The site on this HTH LytTR-type domain-containing protein from Eubacteriales poses a mixed chemical problem. Phenylalanines and an isoleucine offer greasy surface, but asparagines, serines and charged residues lie among them. A binder has to cover the nonpolar parts without cutting polar groups off from water and leaving them unpaired. Here the binder is a nanobody. Nothing was measured: the structures are predictions, and every statement about binding is inferred from them.

Target sequence: MKICIPIKDEKSFQVCNDINNTPNIMIFDTNTKNFYVKNTSEMNLGRIVDYLLDNNIKRLISNVSIIHHHKYIACRDIIIYKPNISVDAFSNINLFSANRLVIDQKKH

Starting nanobody: QLQLVESGGGLVQAGGSLRLSCTASGSAYRMGWFRQGPGKEREFVAVIFISSGIAYYVDSVKGRFTISRDNAKNTLYLQMNSLKSEDTAVYYCAAKLYGPNGKIYWGKGTRVTVSS

Predicted structure:
Amino acid sequence: MKICIPIKDEKSFQVCNDINNTPNIMIFDTNTKNFYVKNTSEMNLGRIVDYLLDNNIKRLISNVSIIHHHKYIACRDIIIYKPNISVDAFSNINLFSANRLVIDQKKH
Amino acid sequence: QLQLVESGGGLVQAGGSLRLSCTASGSAYRMGWFRQGPGKEREFVAVIFISSGIAYYVDSVKGRFTISRDNAKNTLYLQMNSLKSEDTAVYYCAAKLYGPNGKIYWGKGTRVTVSS
């Protein structure tokens, strides 16, 4: 399966706090353990979500602080997992694979 | 302080193979390889978590490169197969010693040149 993680850059792989206005996203494949990075600095949330749907990416590791954004994403069958923002993207993937990340289930 | 010494770089024909080594002066939480091609920024290649042996790769090296570690020798390897001219770069060993938030230590690099 493919997972999206908003990141600052390809040097630090620091996880961004929110998918909205993220400069980059990391797309990780759990089967191959390979990833790529897409520059999203010119993309709003709607364009990022369209990209995820077009590429069959149904899992997102991100905080989504605005409830309207969370509803928008969740209503499109994208599962949102809360990140540990004090560690980088690779450590968050390890936590995800170990079932240590909590699903962000906001009631709408 | 952690010291990282890379070796195994050189000149190779396209389609060929090389194995890079990185000897560390101590244990680490995770180790990895980055590379910097001519006129390019440094980019991630691969990482291995020392305790679990879990490894991750950038898509551009999928199926061609394998990262591994010999814990007894404190040595990190990068097996590079089916080399392409685009793989020409200085390859840097990197390590974090103490956990996911630790400082990154860098080697001085080893040059790989892939001729067509």
């Amino acid at each position: 399966m493919k997972i999206c993680i908003p990141i600052k850059d390809e040097k630090s792989f620091q996880v961004c706090n929110d998918i909205n206005n993220t400069p980059n996203i990391m797309i990780f494949d759990t089967n191959t353990k390979n990833f790529y990075v897409k520059n999203t600095s010119e993309m709003n949330l709607g364009r990022i979500v369209d990209y995820l749907l077009d590429n069959n990416i149904k899992r997102l590791i991100s905080n989504v602080s605005i409830i309207h954004h969370h509803k928008y994403i969740a209503c499109r069958d994208i599962i949102i997992y809360k990140p540990n923002i004090s560690v980088d993207a690779f450590s968050n993937i390890n936590l995800f694979s170990a079932n240590r990340l909590v699903i962000d289930q906001k009631k709408h | 302080q952690l010291q990282l010494v890379e070796s195994g770089g050189g000149l190779v024909q396209a389609g060929g193979s090389l194995r890079l080594s990185c000897t560390a002066s101590g244990s680490a939480y995770r180790m990895g390889w980055f590379r910097q091609g001519p006129g390019k920024e440094r980019e991630f290649v691969a990482v291995i978590f020392i305790s679990s042996g879990i490894a991750y790769y950038v898509d551009s090296v999928k199926g061609r490169f394998t990262i591994s570690r010999d814990n007894a020798k404190n040595t990190l390897y990068l097996q590079m197969n089916s080399l392409k001219s685009e793989d020409t770069a200085v390859y840097y060993c990197a390590a974090k010693l103490y956990g996911p938030n630790g400082k990154i230590y860098w080697g001085k690099g080893t040059r790989v040149t892939v001729s067509s």

Residues are numbered sequentially along each chain, not by an antibody scheme. In the starting model, binder Phe44, Val47, Phe49 and Tyr56 gather around Phe90 on a target helix. The backbones of binder Tyr57 and Asp59 hydrogen-bond to a target strand. Binder Arg30 and Lys96 form salt bridges with target Asp88, as does binder Glu41 with target Lys11.

Each trial mutates the parent sequence, meaning the best design so far, and is judged against it.

## Trial 1: Lysine at 56

Mutating tyrosine 56 to lysine gives a predicted loss. At the end of the binder's second binding loop, CDR2, the tyrosine lies against target Phe28, Lys33, Phe90, Ile93 and Asn94, and hydrogen-bonds to that asparagine. With lysine, the nanobody cannot be placed with confidence. A charge is probably costly in such a nonpolar pocket.

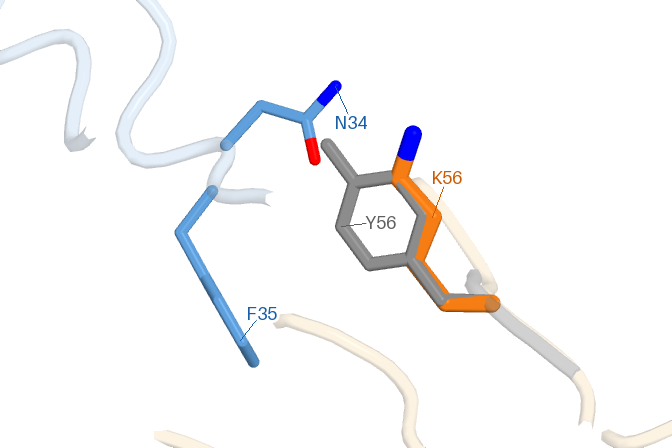
Tyrosine 56 (gray) to lysine (orange), with target Asn34 and Phe35 (blue) and the old binder laid onto the new pose. Dashes in these pictures mark polar contacts in a single prediction; some don't hold up in repeat predictions, and the text doesn't count them.

## Trial 2: Leucine at 49

Changing phenylalanine 49 to leucine also brings a predicted loss. This CDR2 ring rests on Phe90 and Asn94 of the target helix, whereas the mutant has no reliable pose. Leucine is nonpolar too, so the ring's size or flat face may matter.

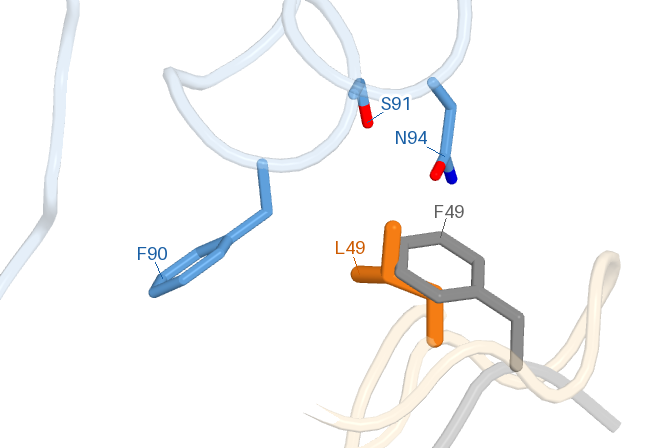
Phenylalanine 49 to leucine, with target Phe90, Ser91 and Asn94.

## Trial 3: Lysine at 30

For arginine 30 to lysine, the result is a predicted loss. The arginine reaches from CDR1, the first binding loop, to pair with target Asp88. Lysine keeps the charge, yet the docking becomes uncertain, which suggests that arginine's reach or broad guanidinium group counts as well.

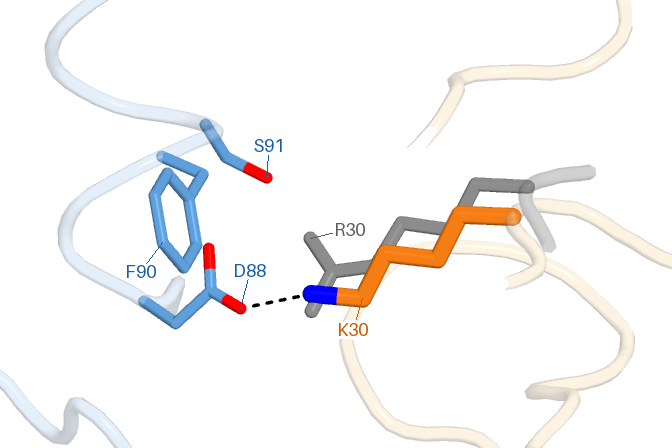
Arginine 30 to lysine, with target Asp88, Phe90 and Ser91.

## Trial 4: Phenylalanine at 101

A predicted loss follows the mutation of asparagine 101 to phenylalanine. The asparagine, in the third binding loop, CDR3, only grazes target Ser86 and Val87. The mutant yields no dependable complex, and such faint original contacts do not explain why.

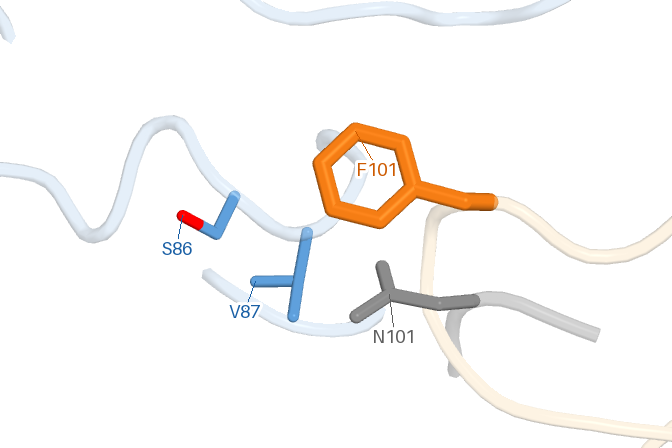
Asparagine 101 to phenylalanine, with target Ser86 and Val87.

## Trial 5: Histidine at 30

Switching arginine 30 to histidine produces a predicted loss. The parent's salt bridge to target Asp88 gives way to a model too uncertain to read. Histidine is shorter and mostly uncharged at neutral pH, so it is probably a poorer partner for the aspartate.

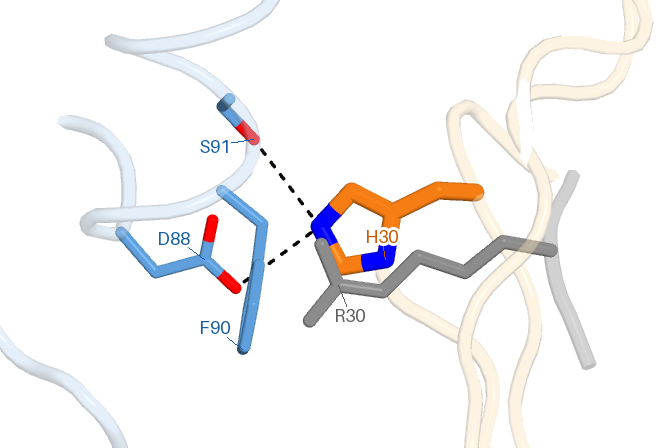
Arginine 30 to histidine, with target Asp88, Phe90 and Ser91.

## Trial 6: Leucine at 100

Proline 100 to leucine registers as a predicted loss. The proline sits in CDR3 against target Val87, while the leucine variant finds no convincing placement. Proline restricts its own backbone, so replacing it may loosen the loop.

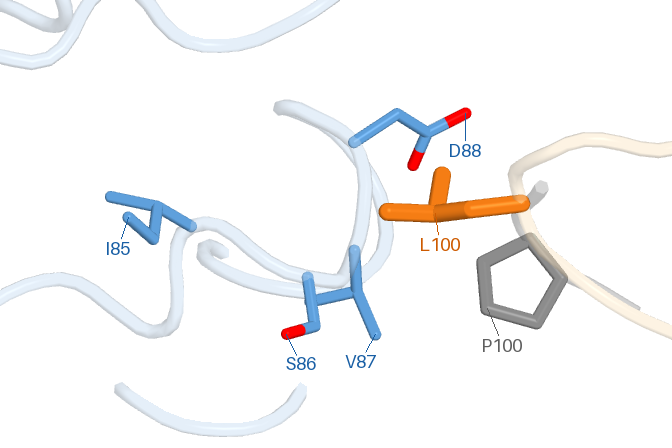
Proline 100 to leucine, with target Ile85, Ser86, Val87 and Asp88 and the old binder overlaid on the new pose.

## Trial 7: Proline at 55

Mutating alanine 55 to proline leads to a predicted loss. The alanine just brushes target Lys33, and the mutant's position on the target is unresolved. Proline might distort the nearby binder backbone that pairs with the target strand, but the contacts cannot confirm this.

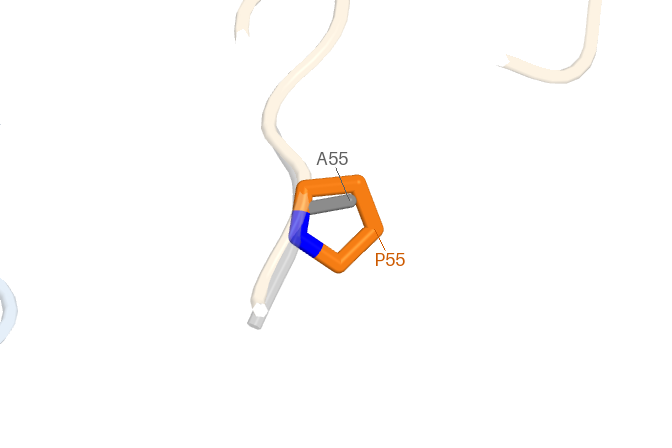
Alanine 55 to proline, with no target residue close enough to draw.

## Trial 8: Valine at 30

With arginine 30 to valine, the design takes a predicted loss. No trustworthy pose replaces the one in which arginine meets target Asp88. A short hydrocarbon cannot make that salt bridge, which is a likely cause.

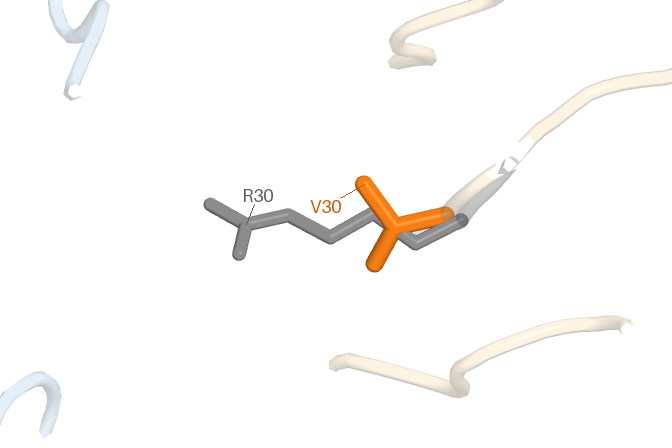
Arginine 30 to valine, with the old binder laid onto the new pose and no target residue near enough to show.

## Trial 9: Tryptophan at 55

Alanine 55 to tryptophan comes out as a predicted loss. In place of alanine's glancing contact with target Lys33, there is no well-defined interface. Since proline also fares poorly, this spot may suit a small residue with an ordinary backbone.

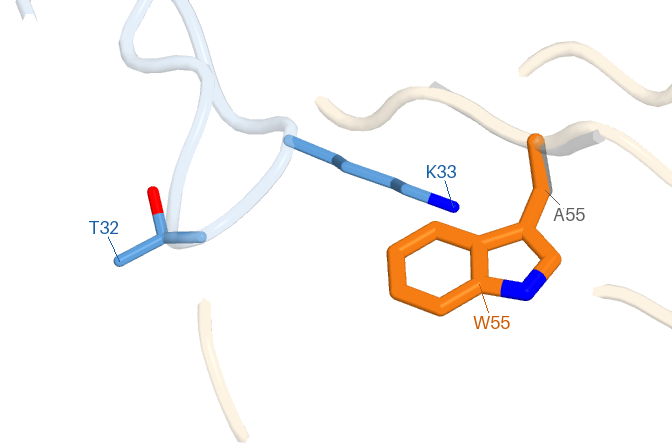
Alanine 55 to tryptophan, with target Thr32 and Lys33.

## Trial 10: Phenylalanine at 103

Changing lysine 103 to phenylalanine results in a predicted loss. This CDR3 lysine has no consistent partner on the target, yet the mutant cannot be docked reliably. The contacts offer no explanation.

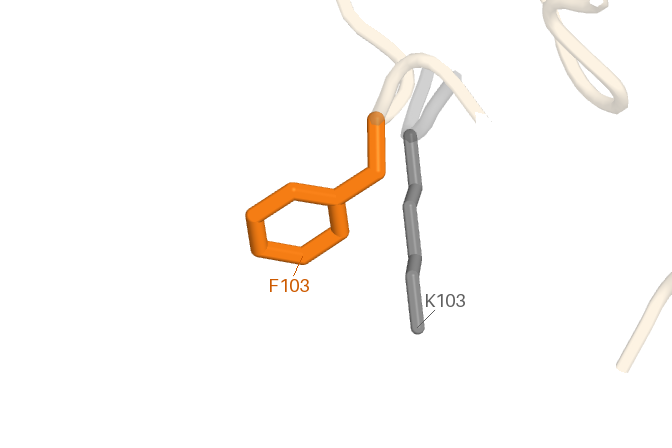
Lysine 103 to phenylalanine, with no target residue within drawing distance.

## Trial 11: Glutamine at 49

The mutation of phenylalanine 49 to glutamine carries a predicted loss. The ring that covers target Phe90 and Asn94 is gone, and the binding mode becomes unclear. A flexible polar amide is presumably a poor substitute beside Phe90.

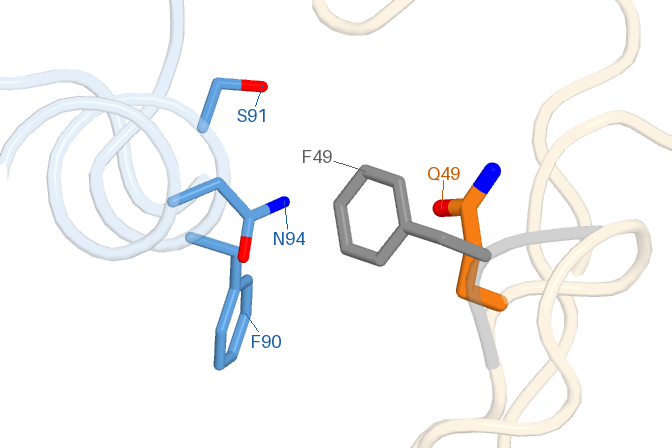
Phenylalanine 49 to glutamine, with target Phe90, Ser91 and Asn94.

## Trial 12: Glutamine at 101

Asparagine 101 to glutamine leaves predicted binding about unchanged. Both side chains merely skim target Ser86 and Val87. Glutamine carries the same amide one carbon farther out, which this edge of the interface seems to tolerate better than an aromatic ring. The starting design remains the parent sequence.

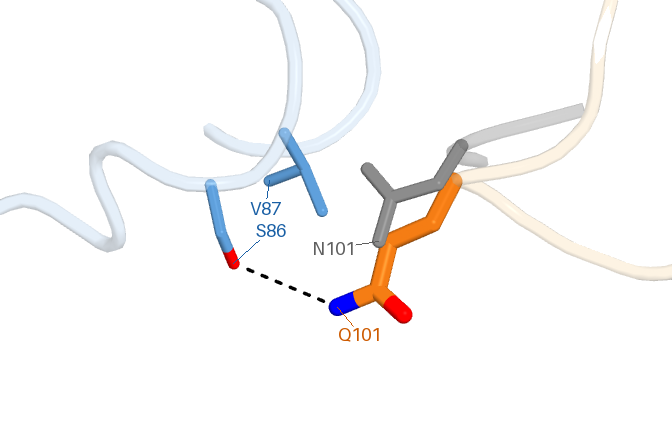
Asparagine 101 to glutamine, with target Ser86 and Val87.

## Trial 13: Phenylalanine at 56

Mutating tyrosine 56 to phenylalanine gives a large predicted gain. Without its hydroxyl, the ring gives up the hydrogen bond to target Asn94 and no longer leans on that residue or Lys33. It keeps target Phe28, Phe90 and Ile93 and adds Met26, so its partners are now all nonpolar. Elsewhere, target Ser91 picks up hydrogen bonds from binder Tyr29 and Arg30 and contact with binder Phe49.

A hydrogen bond at an interface has to repay the cost of stripping water from its partners. The hydroxyl's bond may not do so, and removing it appears to let the binder settle better against the helix. This mutant becomes the parent sequence.

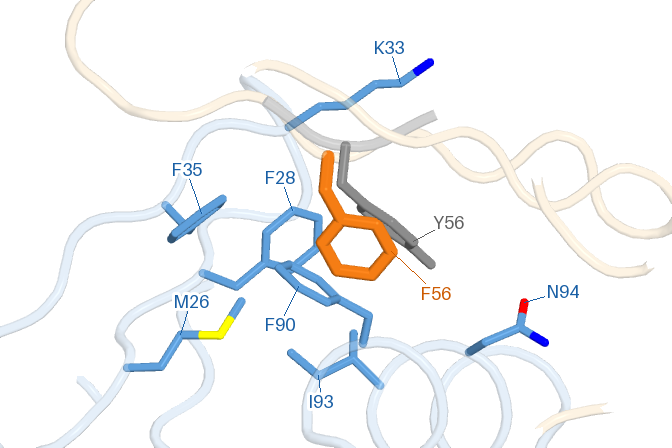
Tyrosine 56 to phenylalanine, with target Met26, Phe28, Lys33, Phe35, Phe90, Ile93 and Asn94.

## Trial 14: Threonine at 52

Against the new parent sequence, serine 52 to threonine is a predicted loss. Either residue hydrogen-bonds from CDR2 to target Asn94, so the contacts do not account for the difference. Threonine's extra methyl group could crowd the loop, but that is conjecture.

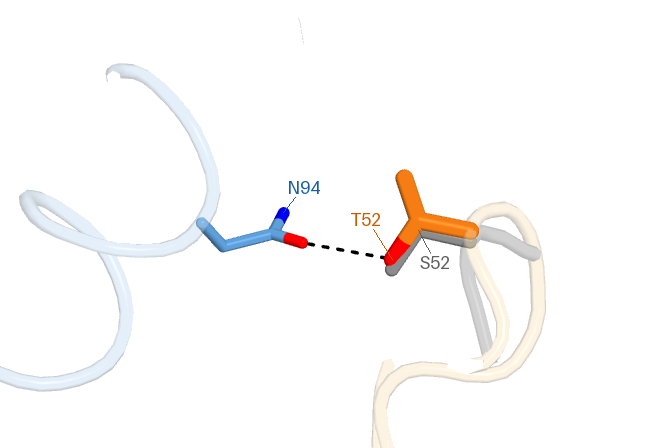
Serine 52 to threonine, with target Asn94.

## Trial 15: Leucine at 100, with Phe56

Made alongside binder Phe56, proline 100 to leucine again yields a predicted loss. This time the model can be read, and leucine meets target Val87 as proline does. Binder Lys96 gains a salt bridge with target Asp88, while binder Tyr29 loses its hydrogen bond to target Ser91. These shifts fit the idea that proline helps set the loop's shape, with effects beyond its own contact.

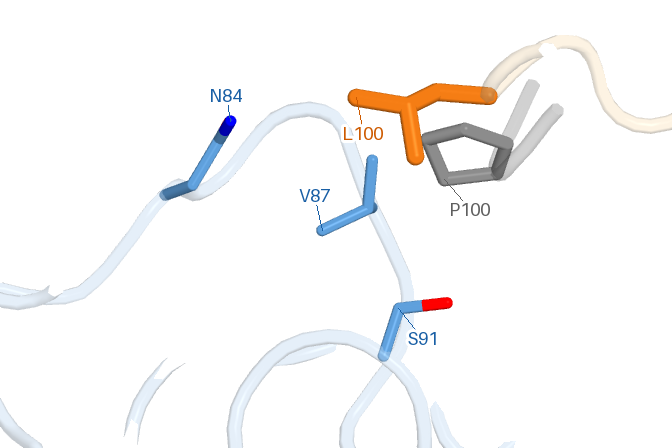
Proline 100 to leucine, with target Asn84, Val87 and Ser91.

## Trial 16: Arginine at 49

A large predicted loss accompanies phenylalanine 49 to arginine. In the parent sequence, the ring lies across target Phe90, Ser91 and Asn94, but with arginine no credible arrangement emerges. The mutation probably both removes a close-fitting surface and puts a charge where water has little access.

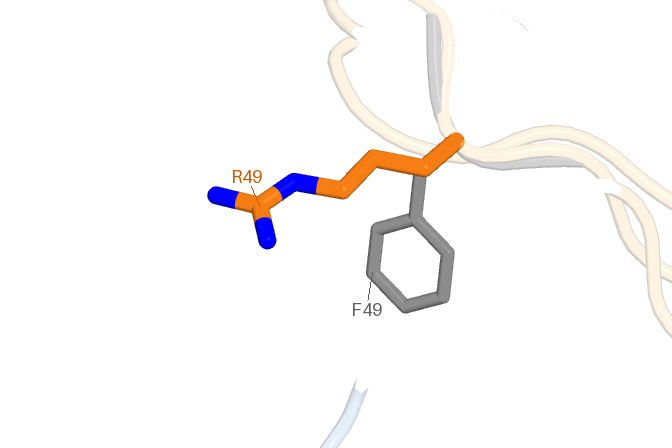
Phenylalanine 49 to arginine, with the old binder overlaid on the new pose and no target residue close enough to draw.

## Trial 17: Methionine at 56

Changing phenylalanine 56 to methionine brings a large predicted gain. Methionine stays against target Phe28, Phe90 and Ile93 but drops the contact with Met26, so the contacts alone do not explain the improvement. One plausible reading is that a flexible chain with a polarizable sulfur fits between the target's rings more comfortably than another rigid ring does. Together with the lysine and tyrosine results, this suggests a pocket that favors nonpolar character without requiring an aromatic residue. Met56 is carried forward in the parent sequence.

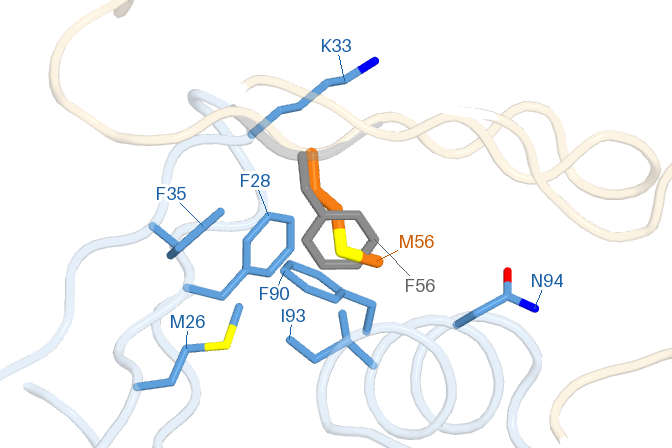
Phenylalanine 56 to methionine, with target Met26, Phe28, Lys33, Phe35, Phe90, Ile93 and Asn94.

## Trial 18: Aspartate at 49

Phenylalanine 49 to aspartate causes a large predicted loss. With the ring removed from target Phe90, Ser91 and Asn94, the complex is no longer modelled with confidence. Leucine, glutamine and charges of either sign all fall short here, which points to the missing aromatic face as the common cause.

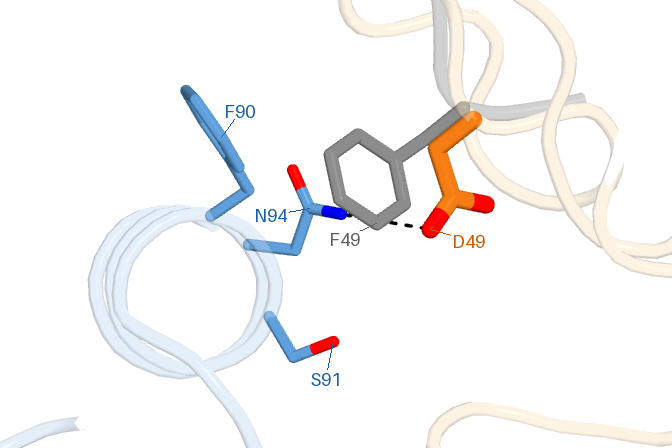
Phenylalanine 49 to aspartate, with target Phe90, Ser91 and Asn94.

## Trial 19: Histidine at 30, with Met56

In the Met56 parent sequence, arginine 30 to histidine gives a large predicted loss. Arginine both forms a salt bridge with target Asp88 and hydrogen-bonds to Ser91, whereas histidine manages only a hydrogen bond to Asp88. Binder Pro100 also comes away from target Val87. Binder Lys96 gains a salt bridge with Asp88, but this apparently does not compensate. As the lysine and valine variants also suggest, the position seems to need arginine's combination of charge, length and hydrogen-bond donors.

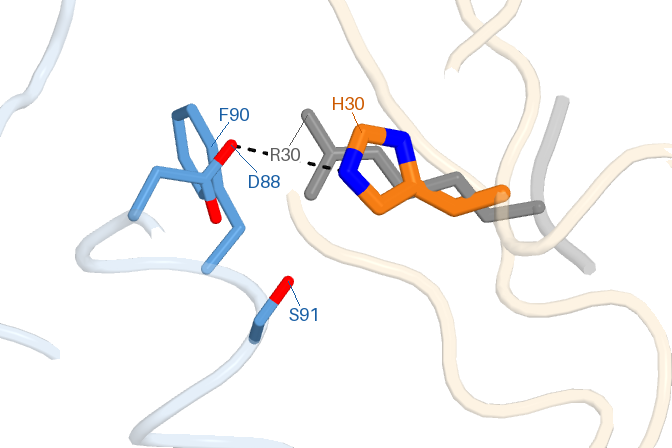
Arginine 30 to histidine, with target Asp88, Phe90 and Ser91.

## What this target wants

The best design overall comes from trial 17. It differs from the start only by tyrosine 56 to methionine, reached by way of phenylalanine, and it shows a large predicted gain with a confidently modelled interface.

Final nanobody: QLQLVESGGGLVQAGGSLRLSCTASGSAYRMGWFRQGPGKEREFVAVIFISSGIAMYVDSVKGRFTISRDNAKNTLYLQMNSLKSEDTAVYYCAAKLYGPNGKIYWGKGTRVTVSS

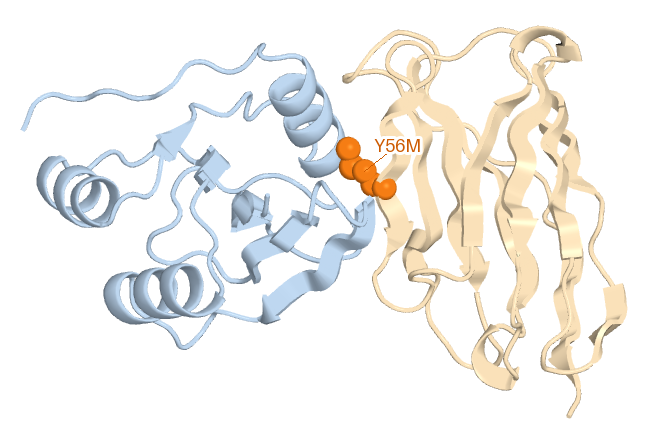
The whole final complex, with the target pale blue, the binder pale orange and the side chain from tyrosine 56 to methionine as orange spheres.

The predictions favor a nonpolar core around target Phe90. At binder position 56, facing target Phe28, Phe90 and Ile93, methionine does best, followed by phenylalanine, tyrosine and then lysine. At binder position 49, phenylalanine beats every replacement tried. Binder Phe44 and Val47 complete this core in the model, though neither is tested by mutation.

Around the core, the predictions favor binder Arg30 for target Asp88 and Ser91, the small hydroxyl side chain of binder Ser52 for target Asn94, and the rigid binder Pro100 against target Val87. The model also has binder Tyr57 and Asp59 pairing backbones with the target strand at Lys33 and Phe35, binder Tyr29 bonding to target Ser91, and binder Glu41 bridging to target Lys11, although their contributions are untested.

The predictions argue against charge at binder positions 49 and 56, against replacing Arg30 even with lysine, and against proline at 55. They also disfavor the aromatic residues tried at the peripheral binder positions 55, 101 and 103, where having little contact with the target does not make a residue free to change.